Client: The target is an HTH marR-type domain-containing protein from Bacillaceae.

Target sequence: MFNPKEMEWLERVQEKTILFKRKVSLLVKENLEPLGITPFQLQILWLLGKDGEMGTTQLAEKLKVKPSAVTMGTNQLHKRGWLNRIHLESDRRQIRITLTAEGERLLMKAKGTHNQLASELFSCFDEKELADFFCLVDKLEQNTFVK

Starting binder: MSEKEKLKEKLERMMKTLKEDYRDMKEYFRLFENDFEEKIEEAEESDEDNEEEIEEVIKYGIIIEIFIFFFILLKIRYKLIIRLLRRLN

Predicted starting complex, target first:
């Protein structure tokens, strides 16, 4: 038979997780929108800054997306002057992507804004509350609600 | 439409919402995870004990753990939906 308490808990957990996602989404958008980039585009910039020049296939593999998504994400970055596309002389079908100086500056600015966001996102908890939270996480993982 | 069928449709919509929530939050998590990895590398490459660098590693580590808790809650949503759907069959 259907247990009304299980449906109530599902609805409550869904509601709380959706509200948390909305808060994170809003904070991320507010920090990235002034820079004119999406979260996916920031991931591209970050990888190029960390690992240097890469091909679109390498980017797609590291980002775990289809190459077409990389092409779409990099088109706007290229048009804005934040990355270069270089055709390899040995194989002109292969495109290598690098950050421009302007792209490196944008990445550093995004990292600074992102650091501030990280501090604000969870600043409401003190050390004791965080310890209690992790204790609850341990209990939840061991609990068999879904057995 | 019966009450059983209405509940089944509701649970299927909740599953769709769950998959969307997971996809969106995984994207955001990647941004913080990238910063955490970079902060760890910066701290490991320093010859000095820099309290500011250590504090940033701890701050990002806390944020990473909170995201992990969020994903555990998504797993619980998934398991509850599946359990409830099985009872309707």
């Amino acid at each position: 038979m259907f247990n009304p308490k299980e449906m109530e808990w599902l609805e409550r957990v869904q509601e709380k997780t959706i509200l948390f996602k909305r808060k994170v989404s809003l904070l991320v958008k507010e920090n990235l929108e002034p820079l004119g980039i999406t979260p996916f585009q920031l991931q591209i910039l970050w990888l190029l800054g960390k690992d240097g020049e890469m091909g679109t296939t390498q980017l797609a593999e590291k980002l775990k997306v289809k190459p077409s998504a990389v092409t779409m994400g990099t088109n706007q970055l290229h048009k804005r002057g934040w990355l270069n596309r270089i055709h390899l002389e040995s194989d002109r079908r292969q495109i290598r992507i690098t950050l421009t100086a302007e792209g490196e500056r944008l990445l550093m600015k995004a990292k600074g804004t992102h650091n501030q966001l990280a501090s604000e996102l969870f600043s409401c908890f003190d050390e004791k509350e965080l310890a209690d939270f992790f204790c609850l996480v341990d209990k939840l993982e061991q609990n068999t609600f879904v057995k | 439409m019966s009450e059983k069928e209405k509940l089944k449709e509701k649970l299927e919509r909740m599953m769709k919402t769950l998959k969307e929530d997971y996809r969106d939050m995984k994207e955001y998590f990647r941004l913080f995870e990238n910063d955490f990895e970079e902060k760890i590398e910066e701290a490991e490459e320093s010859d000095e004990d820099n309290e500011e660098e250590i504090e940033e590693v701890i701050k990002y580590g806390i944020i990473i753990e909170i995201f992990i808790f969020f994903f555990i809650l998504l797993k619980i949503r998934y398991k509850l939906i599946i359990r409830l759907l099985r009872r309707l069959n």

Consultant: All structures and binding effects here are model predictions, not experimental findings.

Client: The first mutant combines Leu31Lys and Glu38Asp in binder helix 1 with Ile66Trp in helix 2. Leu31 packs against target Pro39, Leu42 and His114, Glu38 bonds to target Trp46 and Lys111, and Ile66 meets target Phe122 and Phe133. How is the predicted favourability of binding affected?

Consultant: It drops sharply, and no reliable pose emerges. Burying a charge or crowding in tryptophan could each be responsible.

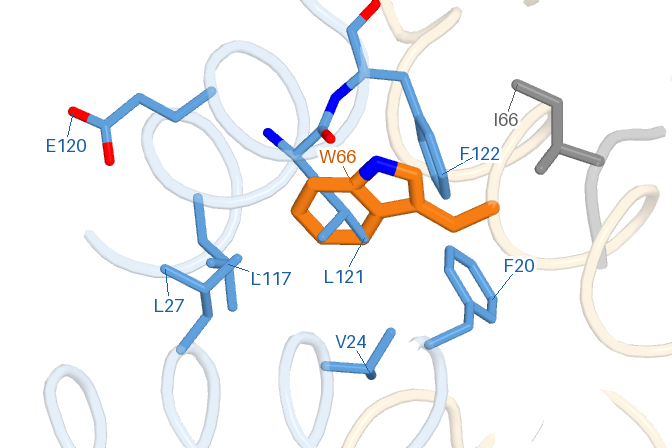
Ile66Trp laid onto the earlier pose near target Phe20, Leu121 and Phe122, with the old side chain gray, the new orange and target residues blue. The close-ups each come from a single predicted structure, whose polar contacts are dashed; only those that persist from model to model count as bonds in the text.

Client: Asp21 in helix 1 forms a salt bridge with target Lys21, while Ile76 in helix 2 grazes target Leu140. Briefly: Asp21His with Ile76Leu, and binding?

Consultant: They greatly impair predicted binding. His21 rests on target Ile18, and Leu76 brushes target Thr144. Losing the charge pair is the likeliest cause.

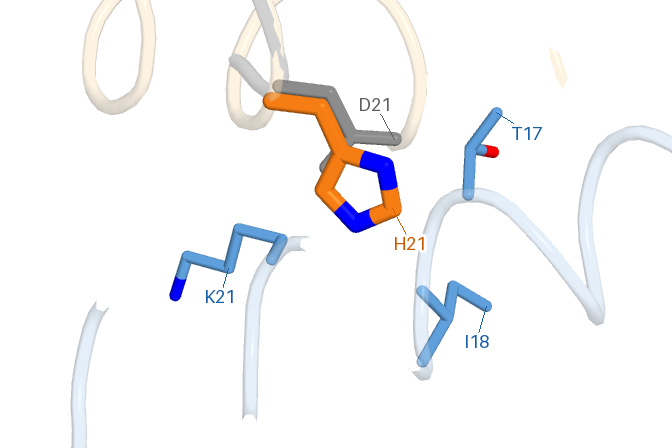
Asp21His beside target Thr17, Ile18 and Lys21.

Client: Lys10 in helix 1 touches target Met7 and pairs with Glu11; Phe69 in helix 2 covers target Phe133, Val137 and Leu140. Tell me plainly whether Lys10Tyr with Phe69Met helps or harms.

Consultant: Neither, really, in the model. Tyr10 hydrogen-bonds to target Glu11, and Met69 keeps only Phe133, suggesting both positions have some latitude.

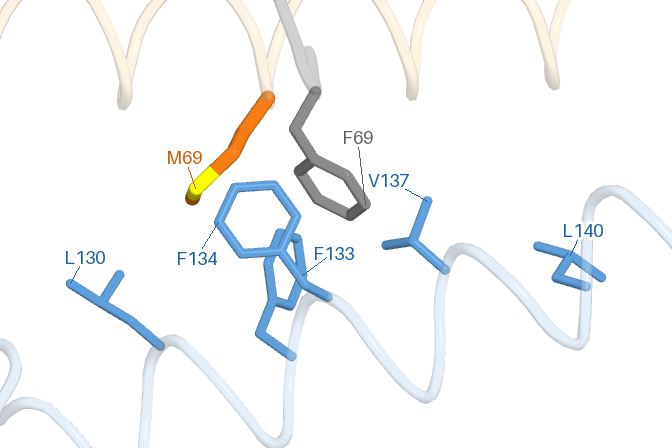
Phe69Met near target Phe133, Val137 and Leu140.

Client: In helix 1, Glu27 touches target Pro39 and bonds to the Phe40 backbone, while Tyr28 lies against target Val24, Ser25, Val28 and Pro39, hydrogen-bonding to Ser25. Do Glu27Gln, Tyr28Gln and Phe69Leu undermine what the incumbent, our best design so far, does well?

Consultant: Yes, predicted binding weakens. Gln27 hardly reaches the target, Gln28 keeps only target Val28, and Leu69 only Phe133. Since Met69 was tolerated, I suspect the glutamines, particularly a polar group on that greasy valine surface.

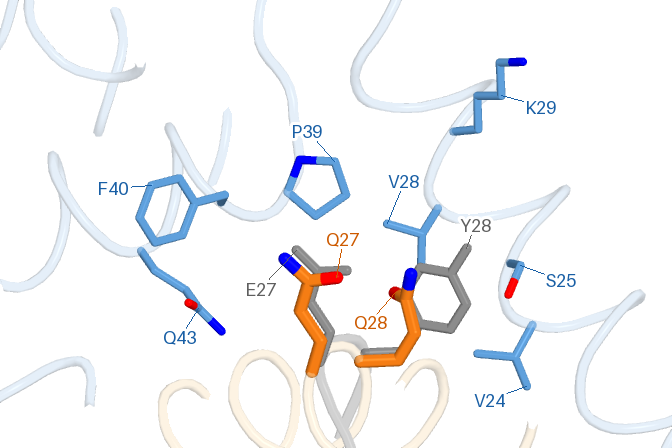
Tyr28Gln and Glu27Gln near target Val28, Pro39 and Phe40.

Client: Glu41 in helix 1 pairs with target Lys50, and Phe70 in helix 2 sits on target Thr17 and Phe20. Is Glu41Asp with Phe70Leu worth synthesizing for tighter binding?

Consultant: No, it is predicted to bind far worse. Asp41 loses the salt bridge, perhaps being too short, and Leu70 keeps only Phe20. This mutant cannot separate those losses.

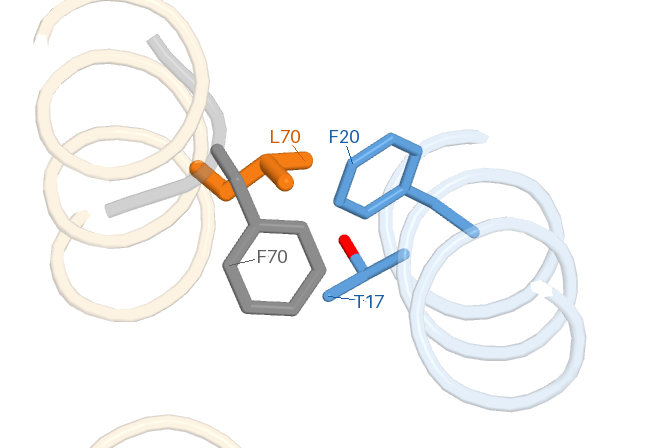
Phe70Leu beside target Thr17 and Phe20.

Client: Asn34 in helix 1 touches target Trp46, and Glu56 in helix 2 skims target Asn115. Should Asn34Phe with Glu56Gln be considered a downgrade?

Consultant: No, a predicted upgrade, and both replacements enter the incumbent. Phe34 spreads across target Gln43, Trp46 and Leu47, while Gln56 remains marginal. The ring probably supplies the gain by burying hydrophobic surface.

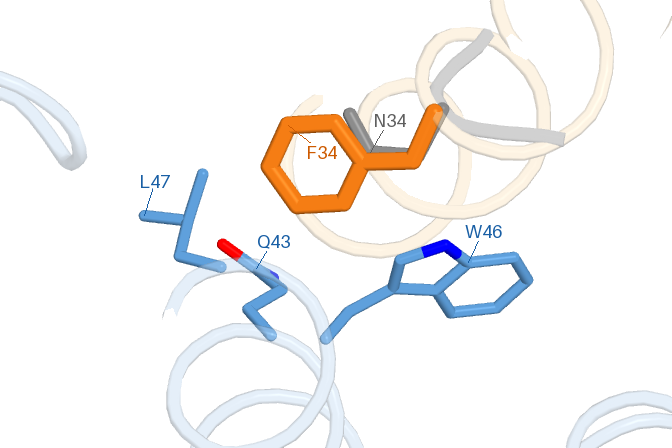
Asn34Phe against target Gln43, Trp46 and Leu47.

Client: Next are Glu37Asp, Phe70His and Arg83Phe. Glu37 in helix 1 pairs with target Lys50, Phe70 covers target Thr17 and Phe20, and Arg83 in helix 2 pairs with target Glu6. What happens to the favourability of binding?

Consultant: It falls steeply in the prediction, leaving no trustworthy pose. The replacements endanger salt bridges and make a packing residue more polar, so blame cannot be assigned.

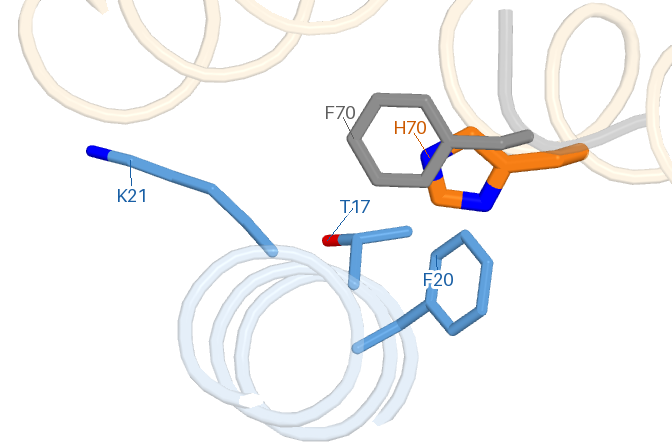
Phe70His laid onto the earlier pose near target Thr17, Phe20 and Lys21.

Client: Glu38 engages target Trp46 and Lys111; Lys79 in helix 2 has no lasting contact. Briefly: Glu38Asp with Lys79Arg?

Consultant: No predicted effect. Asp38 still bonds to both partners and adds target Lys50, while Arg79 just brushes target Thr144. Either acid seems to serve at 38, which points to the other replacements in the first mutant.

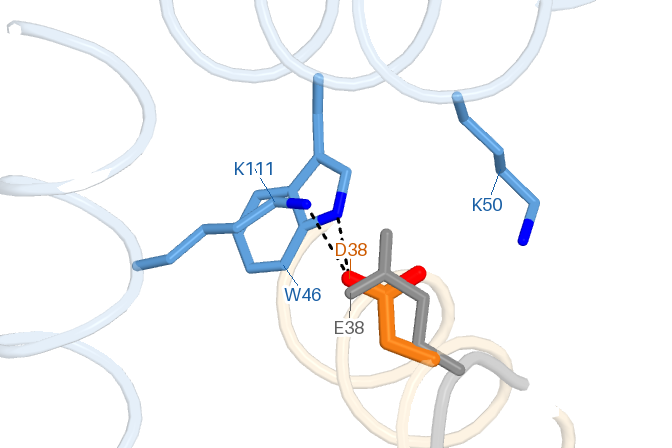
Glu38Asp among target Trp46, Lys50 and Lys111.

Client: Met25 in helix 1 contacts target Phe20, Lys21 and Val24. In helix 2, Lys59 touches target Phe122, and Ile63 target Ala118. Do Met25Val, Lys59Trp and Ile63Leu help or harm?

Consultant: They harm predicted binding badly. Trp59 adds target Leu130 and Leu63 adds Leu121 and Phe122, but Val25 keeps only Lys21. Methionine's reach may matter more than that extra packing, and valine also suits helices less well.

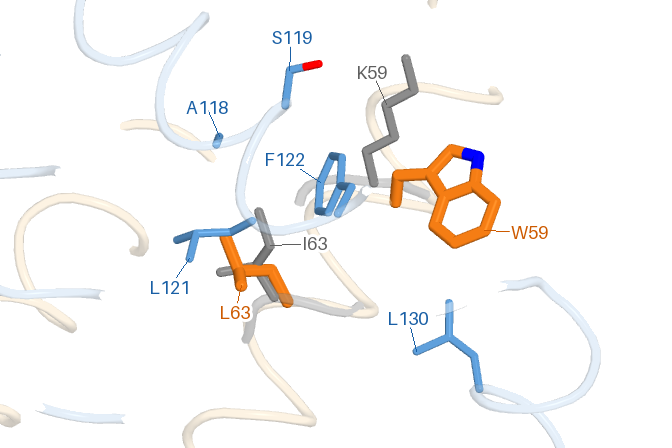
Lys59Trp and Ile63Leu near target Ala118, Leu121, Phe122 and Leu130.

Client: Met14 in helix 1 lies along target Met7, Leu10, Glu11 and Gln14. Does Met14Tyr, with Glu38Asp and Phe70Leu again, undermine the incumbent?

Consultant: No, it keeps pace in the model. Tyr14 gives up target Met7 but hydrogen-bonds to Glu11, Asp38 again reaches Lys50, and Leu70 holds Phe20. Leucine can evidently be tolerated at 70, casting suspicion on Glu41Asp earlier, though the accompanying residues differ.

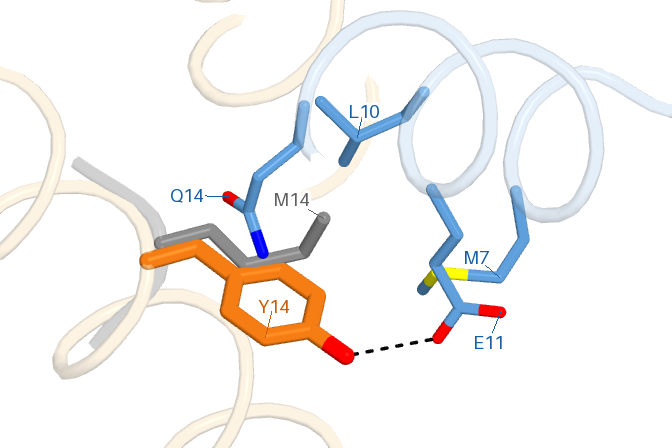
Met14Tyr beside target Met7, Leu10, Glu11 and Gln14.

Client: Leu31 now nestles among target Pro39, Leu42, Gln43, Trp46 and His114, with Phe70 still on target Thr17 and Phe20. Is Leu31Glu with Phe70Glu worth making?

Consultant: No, expected binding is far poorer, with no convincing complex. Both replacements put charge into largely nonpolar packing, where shedding water is probably too costly.

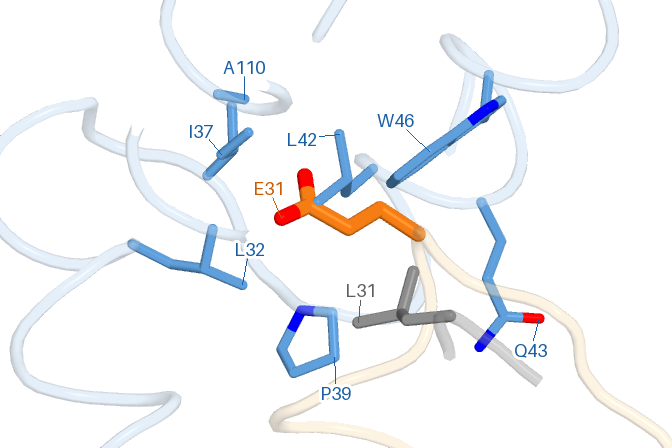
Leu31Glu laid onto the earlier pose near target Pro39, Leu42, Gln43 and Trp46.

Client: Phe32 in helix 1 contacts target His114, Leu117, Ala118 and Leu121, and Met14 still lies along target Met7 to Gln14. Is Met14Phe with Phe32Tyr a downgrade?

Consultant: Yes, a predicted downgrade. Phe14 loses target Met7, and Tyr32 loses Leu117. The added hydroxyl may suit that nonpolar patch poorly, or Phe14 may miss the hydrogen bond that Tyr14 makes.

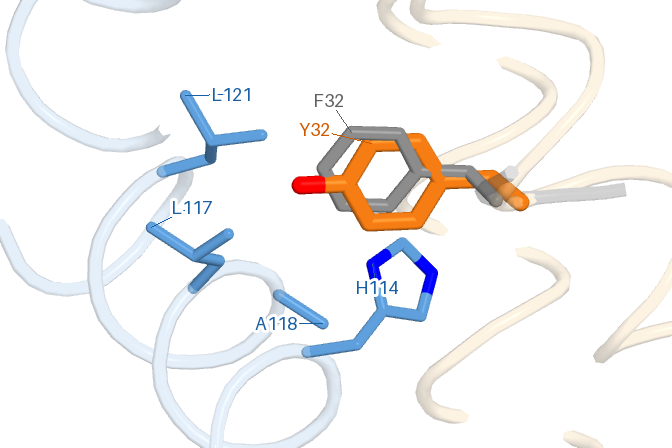
Phe32Tyr near target His114, Leu117, Ala118 and Leu121.

Client: Glu27 engages target Pro39, Phe40 and Gln43. In helix 2, Ile62 meets target Phe122, Leu130 and Phe134, and Leu73 target Thr17. How do Glu27Asp, Ile62Gln and Leu73Thr affect the favourability of binding?

Consultant: It goes down in the model. Asp27 retains only its backbone bond to target Gln43, Gln62 only Leu130, and Thr73 scarcely makes contact. Thinner packing in both helices plausibly explains it.

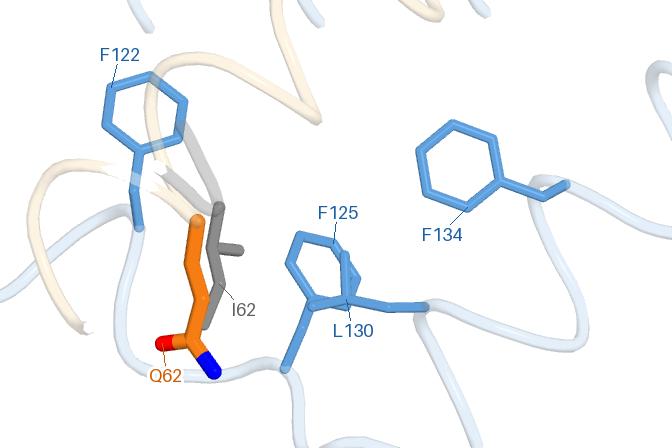
Ile62Gln near target Phe122, Leu130 and Phe134.

Client: Briefly: Glu27Ala with Ile63Met, given Glu27's hold on target Pro39 and Phe40, and Ile63's on target Ala118?

Consultant: They impair predicted binding. Met63 adds target Phe122, but Ala27 keeps just the backbone bond to Gln43. Losing glutamate's bond to the Phe40 backbone may outweigh the added packing.

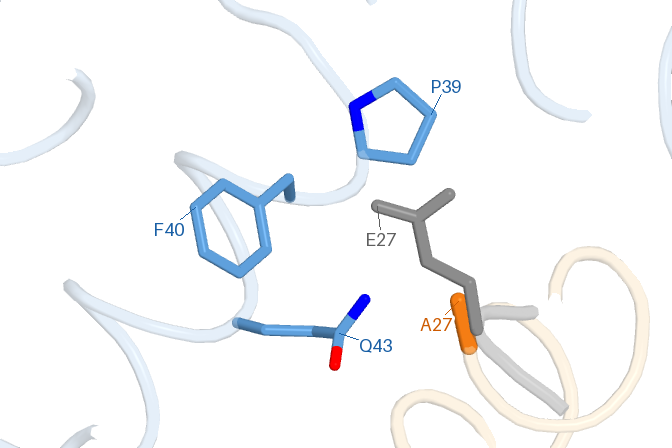
Glu27Ala beside target Pro39, Phe40 and Gln43.

Client: Asp35 in helix 1 touches target Trp46 and His114; Leu74 in helix 2 rests on target Thr17. Plainly, does Asp35Ser with Leu74Asp help or harm?

Consultant: It harms, by prediction. Ser35 hydrogen-bonds to target Asn115, while Asp74 and its neighbour Leu73 both loosen from Thr17. A charge in that hydrophobic stretch is the likelier problem.

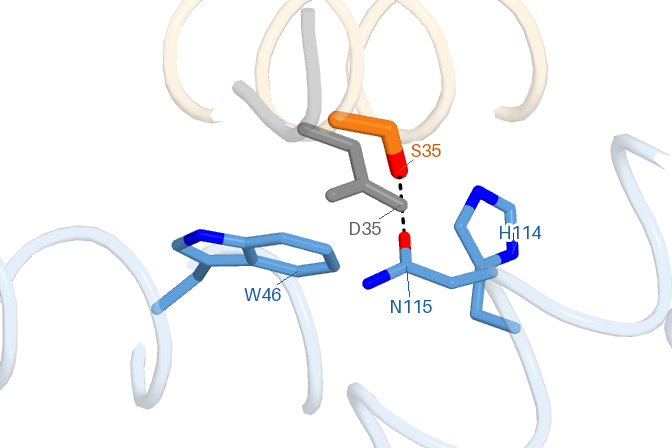
Asp35Ser near target Trp46, His114 and Asn115.

Client: Leu84, near the end of helix 2, packs against target Phe2 and Met7. Does Leu84Gln, with Glu27Ala again, undermine the incumbent?

Consultant: Yes, modelled binding declines. Gln84 trades target Met7 for a hydrogen bond to Glu6, and Ala27 again lacks side-chain contacts. Every mutant replacing Glu27 has fared worse, although none changes it alone.

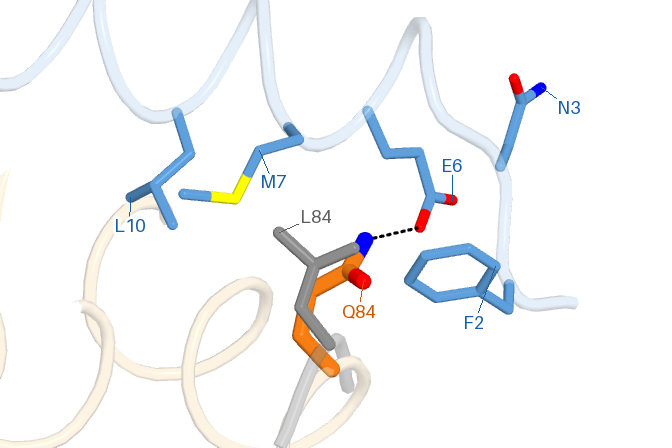
Leu84Gln near target Phe2, Glu6 and Met7.

Client: Tyr28 covers target Val24, Ser25, Val28 and Pro39, Asp35 touches target Trp46 and His114, and Arg87 in helix 2 skims target Met1 and Phe2. Is Tyr28Ile with Asp35Gly and Arg87Ala worth synthesizing?

Consultant: Yes, it is predicted to bind better and becomes the incumbent. Ile28 packs on target Val28 and Pro39, Gly35 only brushes Trp46, and Ala87 settles against Met1 and Phe2. Binder Arg30 gains a hydrogen bond to target Gln43, and binder Phe32 reaches target Val28. Smaller side chains may allow a snugger fit, but no single replacement can be credited.

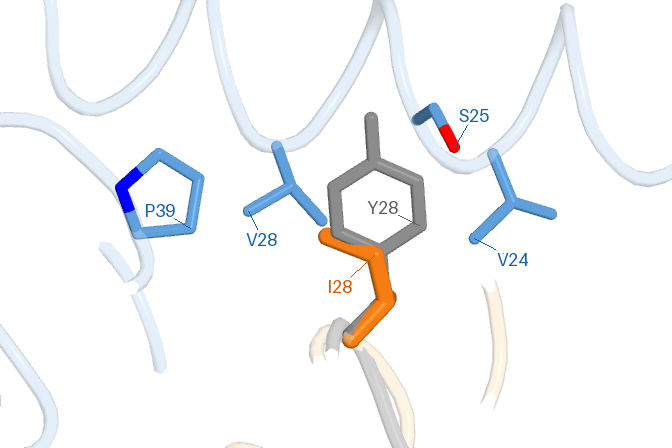
Tyr28Ile near target Val24, Ser25, Val28 and Pro39.

Client: Leu31 sits among target Pro39, Leu42, Gln43 and His114, Phe32 meets target Val28, His114, Ala118 and Leu121, and Lys59 touches target Ser119. Would Leu31Asn, Phe32His and Lys59Leu be a downgrade?

Consultant: Yes, a large one in the prediction. The binder shifts position, Asn31 and Leu59 lose steady contact, and His32 lands on target Phe40. Making the neighbouring hydrophobic residues polar probably removes an anchor.

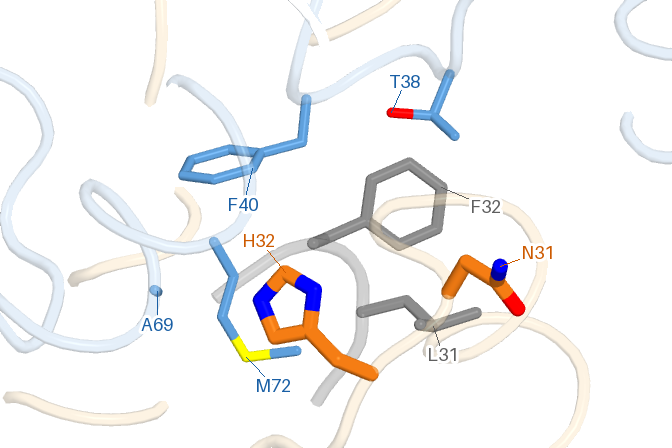
Leu31Asn and Phe32His, with the old binder laid onto the new pose, near target Thr38, Phe40, Ala69 and Met72.

Client: Which design comes out best?

Consultant: The one carrying Tyr28Ile, Asn34Phe, Asp35Gly, Glu56Gln and Arg87Ala. It is predicted to bind far better than the start, with a confidently modelled interface.

Final binder: MSEKEKLKEKLERMMKTLKEDYRDMKEIFRLFEFGFEEKIEEAEESDEDNEEEIEQVIKYGIIIEIFIFFFILLKIRYKLIIRLLRALN

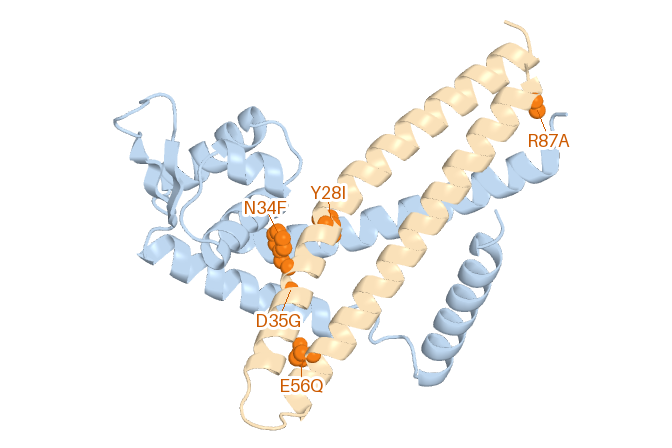
The final complex, with the target pale blue, the binder pale orange and side chains that differ from the start as orange spheres.

Client: What does this target want from a binder?

Consultant: The predictions favor a hydrophobic face on both helices, though combined replacements leave individual contributions uncertain. In helix 1, that means Leu31 against target Pro39 and Leu42, Phe32 against Ala118 and Leu121, and an aromatic at 34 over Trp46 and Leu47. A long nonpolar side chain suits 25, and a compact one suits 28. In helix 2, they favor nonpolar residues at 62, 63 and 66 around target Phe122, at 70, 73 and 74 around Thr17, and at 84 against Phe2 and Met7.

They also favor keeping binder Asp21 by target Lys21, Glu27 by target Phe40, and acids at 37, 38 and 41 facing target Lys50 and Lys111. Binder positions 10, 38 and 69 appear to tolerate some change. Avoid charged or polar residues in the hydrophobic patches, especially at 31 and 70, and be wary of shortening Met25, Glu27 or Glu41. Extra contacts alone do not guarantee better predicted binding.